User: A tryptophan sits on a strand at the binding site of my target, a putative SnoaL-like aldol condensation-catalyzing enzyme from Streptomyces. My binder is an antibody Fv.

Target: MSTPEQNRELVLTAFDTLFGKRDYEAAQEFWSEDYRQHSRHIPPGREGLFDLVRALPATLRYDNQLAVAEGDYVMLYGRYSGTGDAAAVVADVVHVENGRLTEHWDVWEDEASRAESASGLPMFGDHFPPDRAG

Starting Fv: VH: EVQLVESGGGLVQPGGSLKLSCAASGFTSSDYWMNWVRQAPGKGLEWVARITSKDFKYDTYYADSVKDRFTISRDDSKNTAYLQMNNLKTEDTAVYYCAREVITKGGVYIYWGQGTLVTVSS VL: QTVVTQEPSLTVSPGGTVTLTCGSSTGSSFFLALANWVQQKPGQAPRGLIGSASNKFSGTPARFSGSLLGGKAALTLSGVQPEDEAEYYCLLPGARDLVFGGGTKLTVL

Backbone model:
């Protein structure tokens, strides 16, 4: 039985393995064969996730700002970039069982520029992205 | 050269049935998803159904307008996909295309057949 | 419920340059990196031109290029030829389906 802190570190390592290193062989050891996801963007299963990442540009990058764990769930606040001039700020929720990622949910929103921000504060980190190229 | 050829279209009365086939050549892998897409006269392209590959457990998906009337299937040994259309309605009149969805290094690519006409008319 | 939006029609002179755009109604335009551009001439089957926003299919003329621009997918035709008069569809591979835009009718005059 893993602790929440162990689950948190497991999920962060899994995300780096897949999105950072794009090491699909190693990533298979993190994602369960029965992995399910509830994302509106990702095709079903582990295979759907890996195929999506393969189809995205090689410049794809994930940056994590916060990861918190409660029981067998890990919630991440992060940023996906590297597919052009668009970046997204994403909340990911991951269920962990027997040392593997078994289930996933997400919420995606385009990262706001300064002109798009009602608060004048960035959605991620300390800096706004540049205004969208027009 | 990769090619997709649809067949099985024709004239049918409302309430009738047809079975469409999509035979592929020049593809060496069964690791693809197959979609049926239709185009009514003078209209745009409308997605109808999808069947995934073996690795995705051959899951099927349908547009609401055809759900419970149409059944998509595939036979990997013949490199062929099928669309069984039952209880046909006049609004099903369209050219039906198969659209092969392939994820390759660096991209997702959709390949198109030549289409087969289905006319549902009294 | 994803909606893909395209200009209904555009006109360009032979030899000119035109850019067609494709927007998505999802919570993120990030996945426009998967967009495909499809050409359909009158009476003909659709033909893939661009996969995953910028990658040309075999046989796509050099005057066609795809990009991501201003939160949209873009298809640019430089040095337009009369035979480029066609309808152009943007499509976005979704988790369960393929999502098509309404198409852009390109007139070459």
């Amino acid at each position: 039985m893993s602790t929440p802190e162990q689950n948190r570190e497991l999920v962060l390592t899994a995300f780096d393995t897949l999105f950072g290193k794009r090491d699909y062989e190693a990533a298979q050891e993190f994602w369960s064969e029965d992995y399910r996801q509830h994302s509106r963007h990702i095709p079903p299963g582990r295979e759907g996730l890996f195929d999506l990442v393969r189809a995205l540009p090689a410049t794809l990058r994930y940056d994590n700002q916060l990861a918190v764990a409660e029981g067998d769930y890990v919630m991440l606040y992060g940023r996906y970039s590297g597919t052009g001039d668009a970046a997204a700020v994403v909340a990911d929720v991951v269920h962990v069982e027997n040392g593997r990622l078994t289930e996933h949910w997400d919420v995606w929103e385009d990262e706001a520029s300064r002109a798009e921000s009602a608060s004048g504060l960035p959605m991620f980190g300390d800096h706004f992205p540049p205004d969208r190229a027009g | 050269e990769v090619q997709l050829v649809e067949s099985g279209g024709g004239l049918v009365q409302p309430g009738g049935s047809l079975k469409l086939s999509c035979a592929a050549s020049g593809f060496t892998s069964s690791d693809y998803w197959m979609n049926w897409v239709r185009q009514a006269p003078g209209k745009g392209l409308e997605w109808v159904a999808r069947i995934t590959s073996k690795d995705f457990k051959y899951d099927t998906y349908y547009a609401d307008s055809v759900k419970d009337r149409f059944t998509i299937s595939r036979d990997d040994s013949k490199n062929t996909a099928y669309l069984q259309m039952n209880n046909l309605k006049t609004e099903d009149t369209a050219v039906y295309y198969c659209a092969r969805e392939v994820i390759t290094k660096g991209g997702v690519y959709i390949y198109w057949g030549q289409g087969t006409l289905v006319t549902v008319s009294s | 419920q994803t909606v893909v939006t395209q200009e209904p029609s555009l006109t360009v002179s032979p030899g000119g340059t035109v850019t067609l755009t494709c927007g998505s109604s999802t919570g993120s335009s990030f996945f426009l990196a998967l967009a495909n551009w499809v050409q359909q001439k009158p009476g003909q089957a659709p033909r893939g031109l661009i996969g995953s926003a910028s990658n040309k299919f075999s046989g796509t003329p050099a005057r066609f290029s795809g990009s991501l621009l201003g939160g949209k997918a873009a298809l640019t035709l430089s040095g337009v030829q009369p035979e480029d008069e066609a309808e152009y569809y943007c499509l976005l591979p979704g988790a369960r389906d393929l999502v098509f835009g309404g198409g852009t009718k390109l007139t070459v005059l």

What meets that tryptophan?

Reply: Numbering sequentially along each chain, it is target W108, and light S28, F30 and F31 of CDR-L1 lie against it. All structures and binding effects here are computed predictions, not measurements. Each round is compared with the parent, the best design so far.

User: Heavy I103 touches target D51, light T26 touches target H41, and light S28 hydrogen-bonds to target D110. Is heavy I103->H + light T26->W + light S28->R beneficial, detrimental or neutral?

Reply: Detrimental, by prediction. No reliable pose emerges. The larger side chains may crowd the interface, but none can be blamed individually.

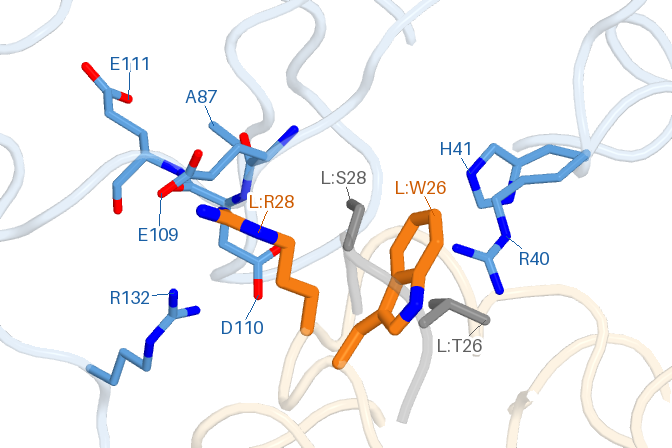
Light S28->R + T26->W overlaid on the parent's pose near target H41 and D110, with old side chains gray, new ones orange and target residues blue. Throughout, dashed lines are the polar contacts of just the one model drawn; the text follows the consensus of the predictions, so the two can differ.

User: Suppose heavy W33->L + light F31->Y + light L34->M were introduced. The original residues contact target P43, target H41, L52 and W108, and target A55 and L56, respectively. What happens to binding?

Reply: It would probably weaken greatly. The variant cannot be placed with confidence, so its contacts offer no explanation.

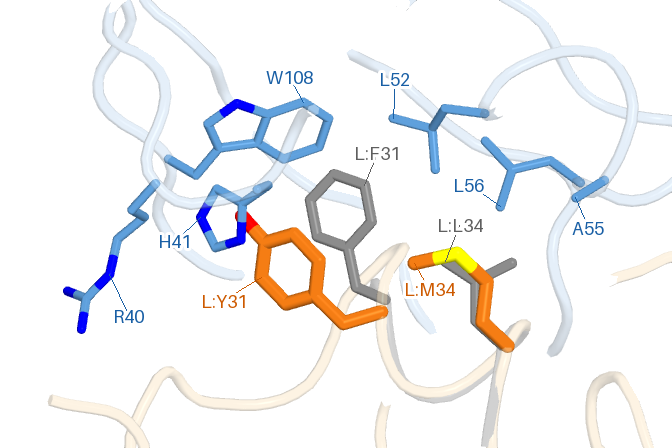
Light F31->Y + L34->M overlaid near target H41, L52, L56 and W108.

User: Does light S28->N + F31->E + L34->Y gain or lose affinity? These positions face target D110, W108 and L56, respectively.

Reply: It loses much of its predicted affinity, leaving the pose uncertain. Burying glutamate beside target L52 and W108 could be costly, though the other mutations may contribute.

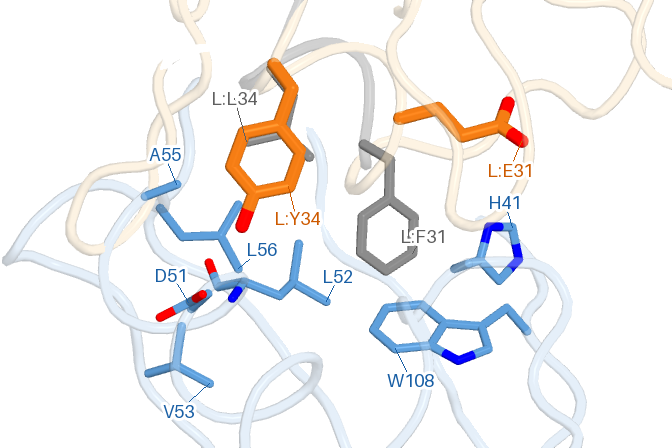
Light L34->Y + F31->E overlaid near target H41, L52, L56 and W108.

User: Light A33 rests against target T83. Which label fits light A33->F?

Reply: Strongly detrimental in the prediction. There is no dependable pose, but a phenyl ring plausibly needs more room than the methyl group leaves.

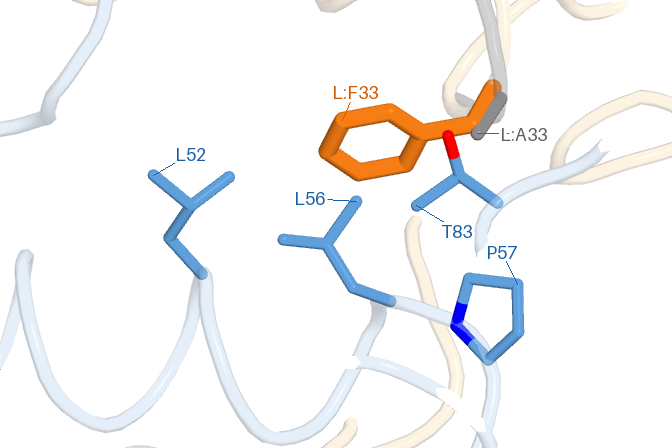
Light A33->F overlaid near target L56, P57 and T83.

User: What would heavy I103->L + light S52->D do? The isoleucine lies against target D51, while the serine, in CDR-L2, grazes target A55.

Reply: Binding would probably weaken sharply. With no clear pose, altered branching and a new negative charge near the target's acidic helix both remain possible causes.

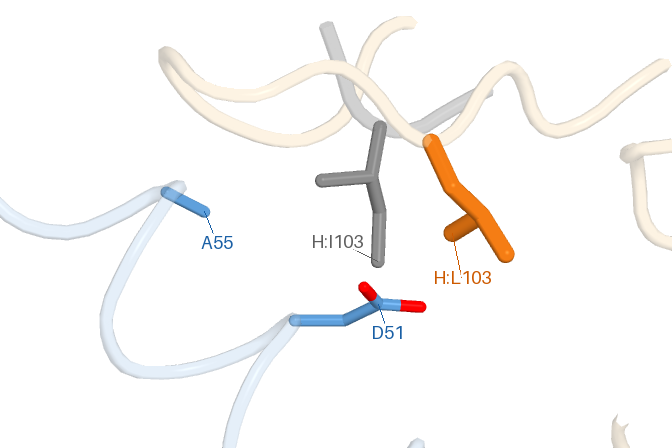
Heavy I103->L overlaid near target D51 and A55.

User: Heavy W33 contacts target P43, heavy V108 skims target A55, and light F31 meets target H41, L52 and W108. Does heavy W33->I + heavy V108->A + light F31->L gain or lose affinity?

Reply: It is predicted to lose a great deal, and its placement is unresolved. Every side chain shrinks, so lost packing is a reasonable guess.

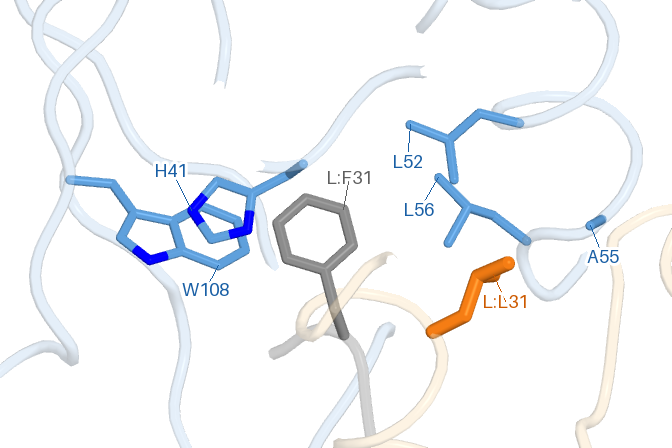
Light F31->L with target H41, L52 and W108.

User: Choose a label for light F31->L alone, replacing that same ring beside target H41, L52 and W108.

Reply: Severely detrimental, as modelled, again without a trustworthy pose. This mutation suffices for a large loss. Leucine is hydrophobic too, so the site seems to want phenylalanine's size or flat aromatic face.

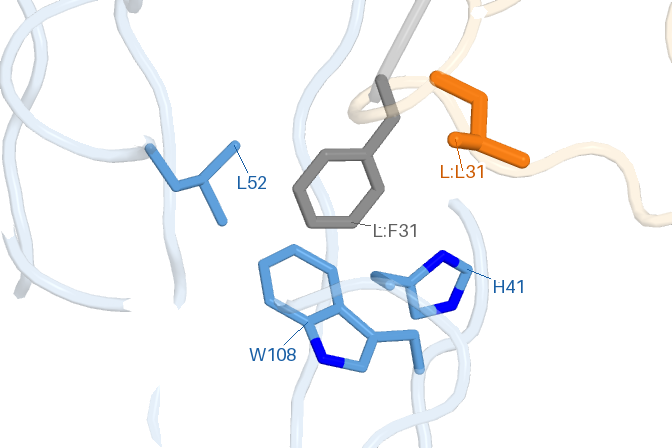
Light F31->L overlaid near target H41, L52 and W108.

User: Light F30 nestles among target L56, L60, Y80, S81, T83, A88 and W108. Suppose light F30->V were introduced?

Reply: Binding would likely fall steeply. No convincing pose results. Valine is probably too short to fill this largely hydrophobic pocket in the parent's arrangement.

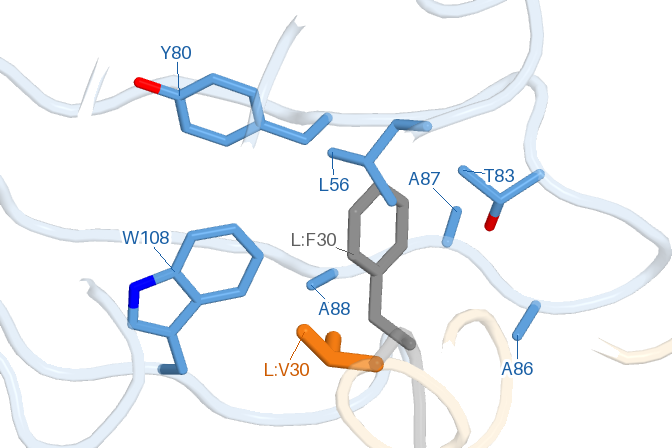
Light F30->V overlaid near target L56, Y80, T83 and W108.

User: Heavy D55, in CDR-H2, only brushes target E47. Does heavy D55->K gain or lose affinity?

Reply: It gains substantially in predicted affinity and becomes the parent. The lysine lies along target E47 and forms a salt bridge with target D51. Reversing the charge beside these carboxylates probably turns repulsion into attraction, despite target R54 nearby. Elsewhere, heavy G107 gains a backbone hydrogen bond with target A55.

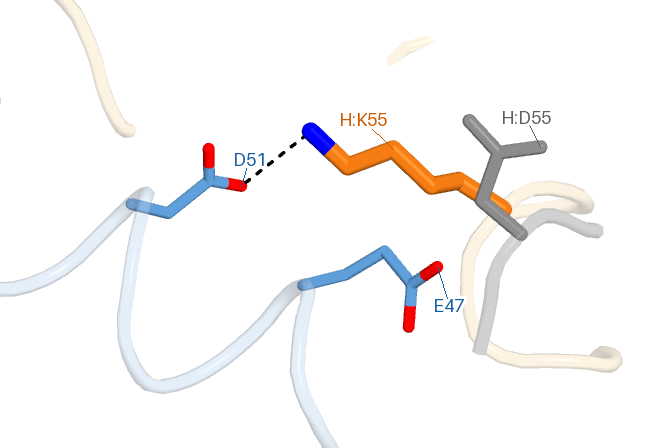
Heavy D55->K with target E47 and D51.

User: In CDR-H3, heavy T104 grazes target R54 and A55, and heavy K105 grazes target R54. Which label suits heavy T104->E + K105->D?

Reply: Beneficial, by prediction, and both carry forward. Their own contacts remain marginal. Heavy I103 now also meets target R54 and A55, and light S52 hydrogen-bonds to the target A55 backbone, while heavy G107 loses its bond there. Negative charge near target R54 may help, but neither mutation is isolated.

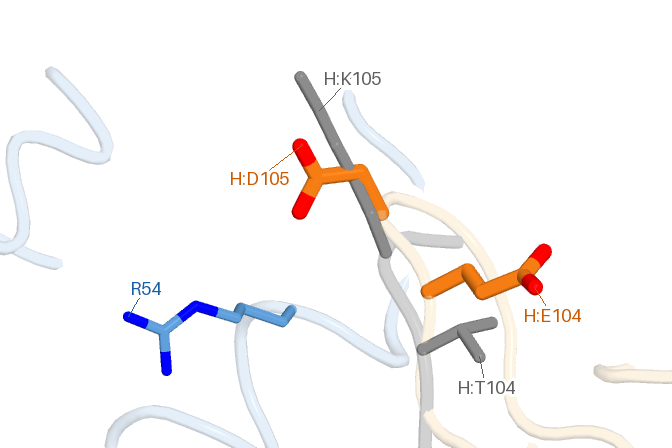
Heavy T104->E + K105->D with target R54.

User: Suppose heavy D105->P + light G27->R + light F30->G were introduced. Heavy D105 skims target R54, light G27 skims target E109 and D110, and light F30 fills its pocket.

Reply: Probably little change in binding, so the parent stays. The proline still skims target R54, the arginine makes a backbone hydrogen bond to target R40, and the glycine has no lasting contact. The pose shifts, bringing light F31 against target L56 and light T26 against target D110, while heavy I103 leaves target D51 and R54. This rearrangement may offset the missing ring.

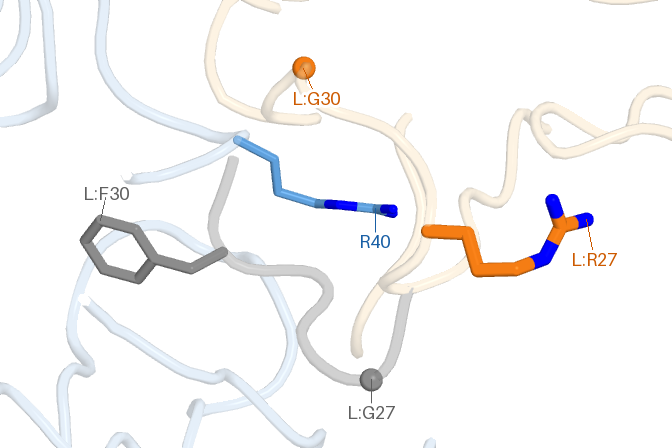
Light F30->G + G27->R near target R40, with the parent overlaid on the variant's pose.

User: Heavy I103 contacts target D51, R54 and A55, heavy G106 shares a backbone hydrogen bond with target R54, and light S28 meets target W108 and D110. Does heavy I103->D + heavy G106->Q + light S28->R gain or lose affinity?

Reply: It is expected to lose heavily, with no reliable pose. Aspartate could repel target D51, and arginine could disrupt the serine's hydrogen bond, but the effects cannot be separated.

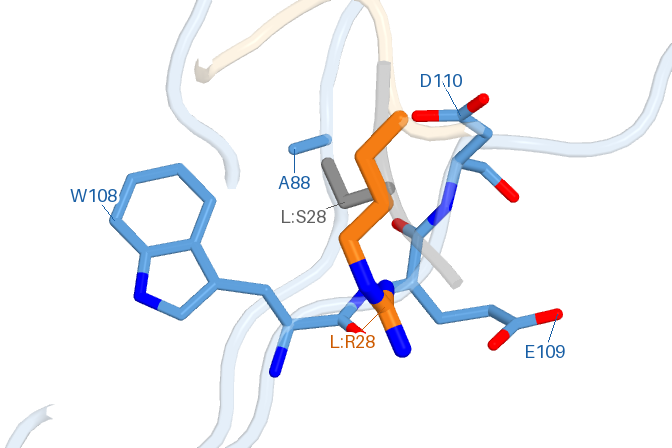
Light S28->R overlaid near target W108, E109 and D110.

User: Heavy W33 touches target P43, heavy F56 covers target E47, G48 and D51, and light F30 occupies the pocket. How would you label heavy W33->I + heavy F56->S + light F30->W?

Reply: Neutral, as computed, leaving the parent unchanged. Light W30 fits the pocket and hydrogen-bonds to target T83 and the target Y80 backbone. Heavy I33 loses steady contact, and heavy S56 only grazes target E47 and G48. Gains and losses may cancel, or each may matter little.

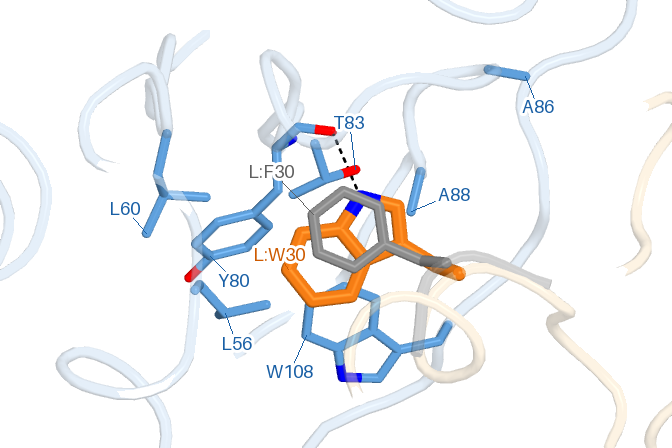
Light F30->W with target L56, L60, Y80, T83 and W108.

User: What would happen with heavy W33->I + heavy F56->S + light R96->V? The same heavy contacts are at stake, and light R96, in CDR-L3, has no consistent target partner.

Reply: Binding would likely improve, and this becomes the parent. Light V96 rests on target P44, while heavy I33 and S56 make little or no contact. Heavy D105 gains a salt bridge with target R22 and a hydrogen bond to target Y24. Valine against proline is a plausible hydrophobic gain, though that mutation never appears alone.

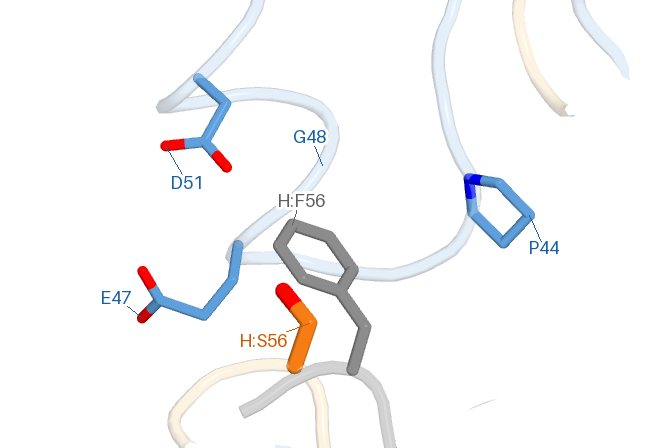
Heavy F56->S with target P44, E47, G48 and D51.

User: Does heavy G106->Y + light F31->Y + light L34->I gain or lose affinity? The glycine bonds to the target R54 backbone, the phenylalanine meets target H41, L52 and W108, and the leucine meets target L52, A55 and L56.

Reply: It loses predicted affinity. Those contacts all persist, and heavy Y106 adds target R22, P57 and A58, but heavy D105 loses its links to target R22 and Y24. Heavy Y106 may displace that aspartate, though the light mutations could also fit less well.

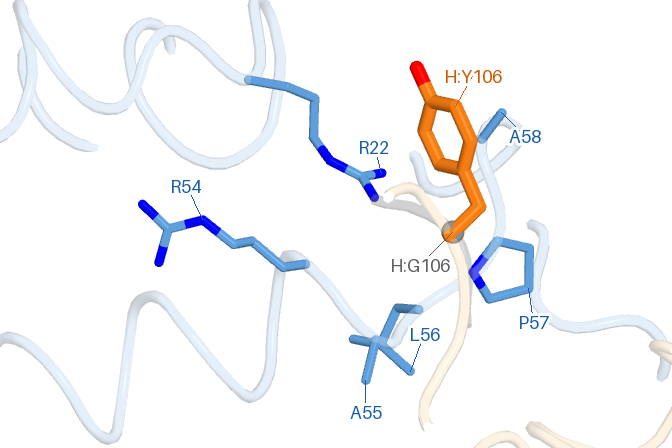
Heavy G106->Y with target R22, R54, P57 and A58.

User: Which design ranks highest overall?

Reply: The one carrying heavy W33->I + D55->K + F56->S + T104->E + K105->D and light R96->V. It is predicted to bind far better than the start, with a confidently modelled interface.

Its sequence: VH: EVQLVESGGGLVQPGGSLKLSCAASGFTSSDYIMNWVRQAPGKGLEWVARITSKKSKYDTYYADSVKDRFTISRDDSKNTAYLQMNNLKTEDTAVYYCAREVIEDGGVYIYWGQGTLVTVSS VL: QTVVTQEPSLTVSPGGTVTLTCGSSTGSSFFLALANWVQQKPGQAPRGLIGSASNKFSGTPARFSGSLLGGKAALTLSGVQPEDEAEYYCLLPGAVDLVFGGGTKLTVL

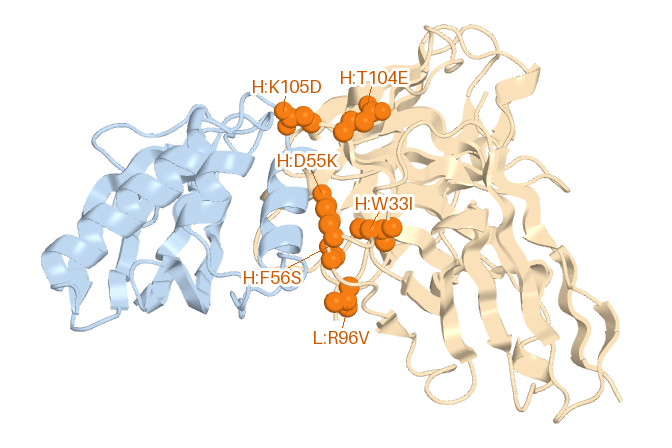
The whole final complex, with the target pale blue, the binder pale orange and side chains differing from the start as orange spheres.

User: What does this target want from a binder?

Reply: The predictions favor a hydrophobic CDR-L1 against target L52, L56 and W108, with phenylalanine at light 31, a small residue at light 33 and a large aromatic at light 30. Glycine at light 30 is tolerated in one combination with a shifted pose. Light S28 and S29 supply hydrogen bonds to target D110. Light L34 and heavy I103 cover the target's helix and seem worth keeping, although neither is changed alone.

Around that core, the predictions favor lysine at heavy 55 facing target E47 and D51. Combined mutations also support acidic residues at heavy 104 and 105 near target R54 and R22, and valine at light 96 against target P44. They disfavor valine at light 30, leucine at light 31, a bulky ring at light 33 and, less certainly, arginine at light 28 or larger residues at heavy 106.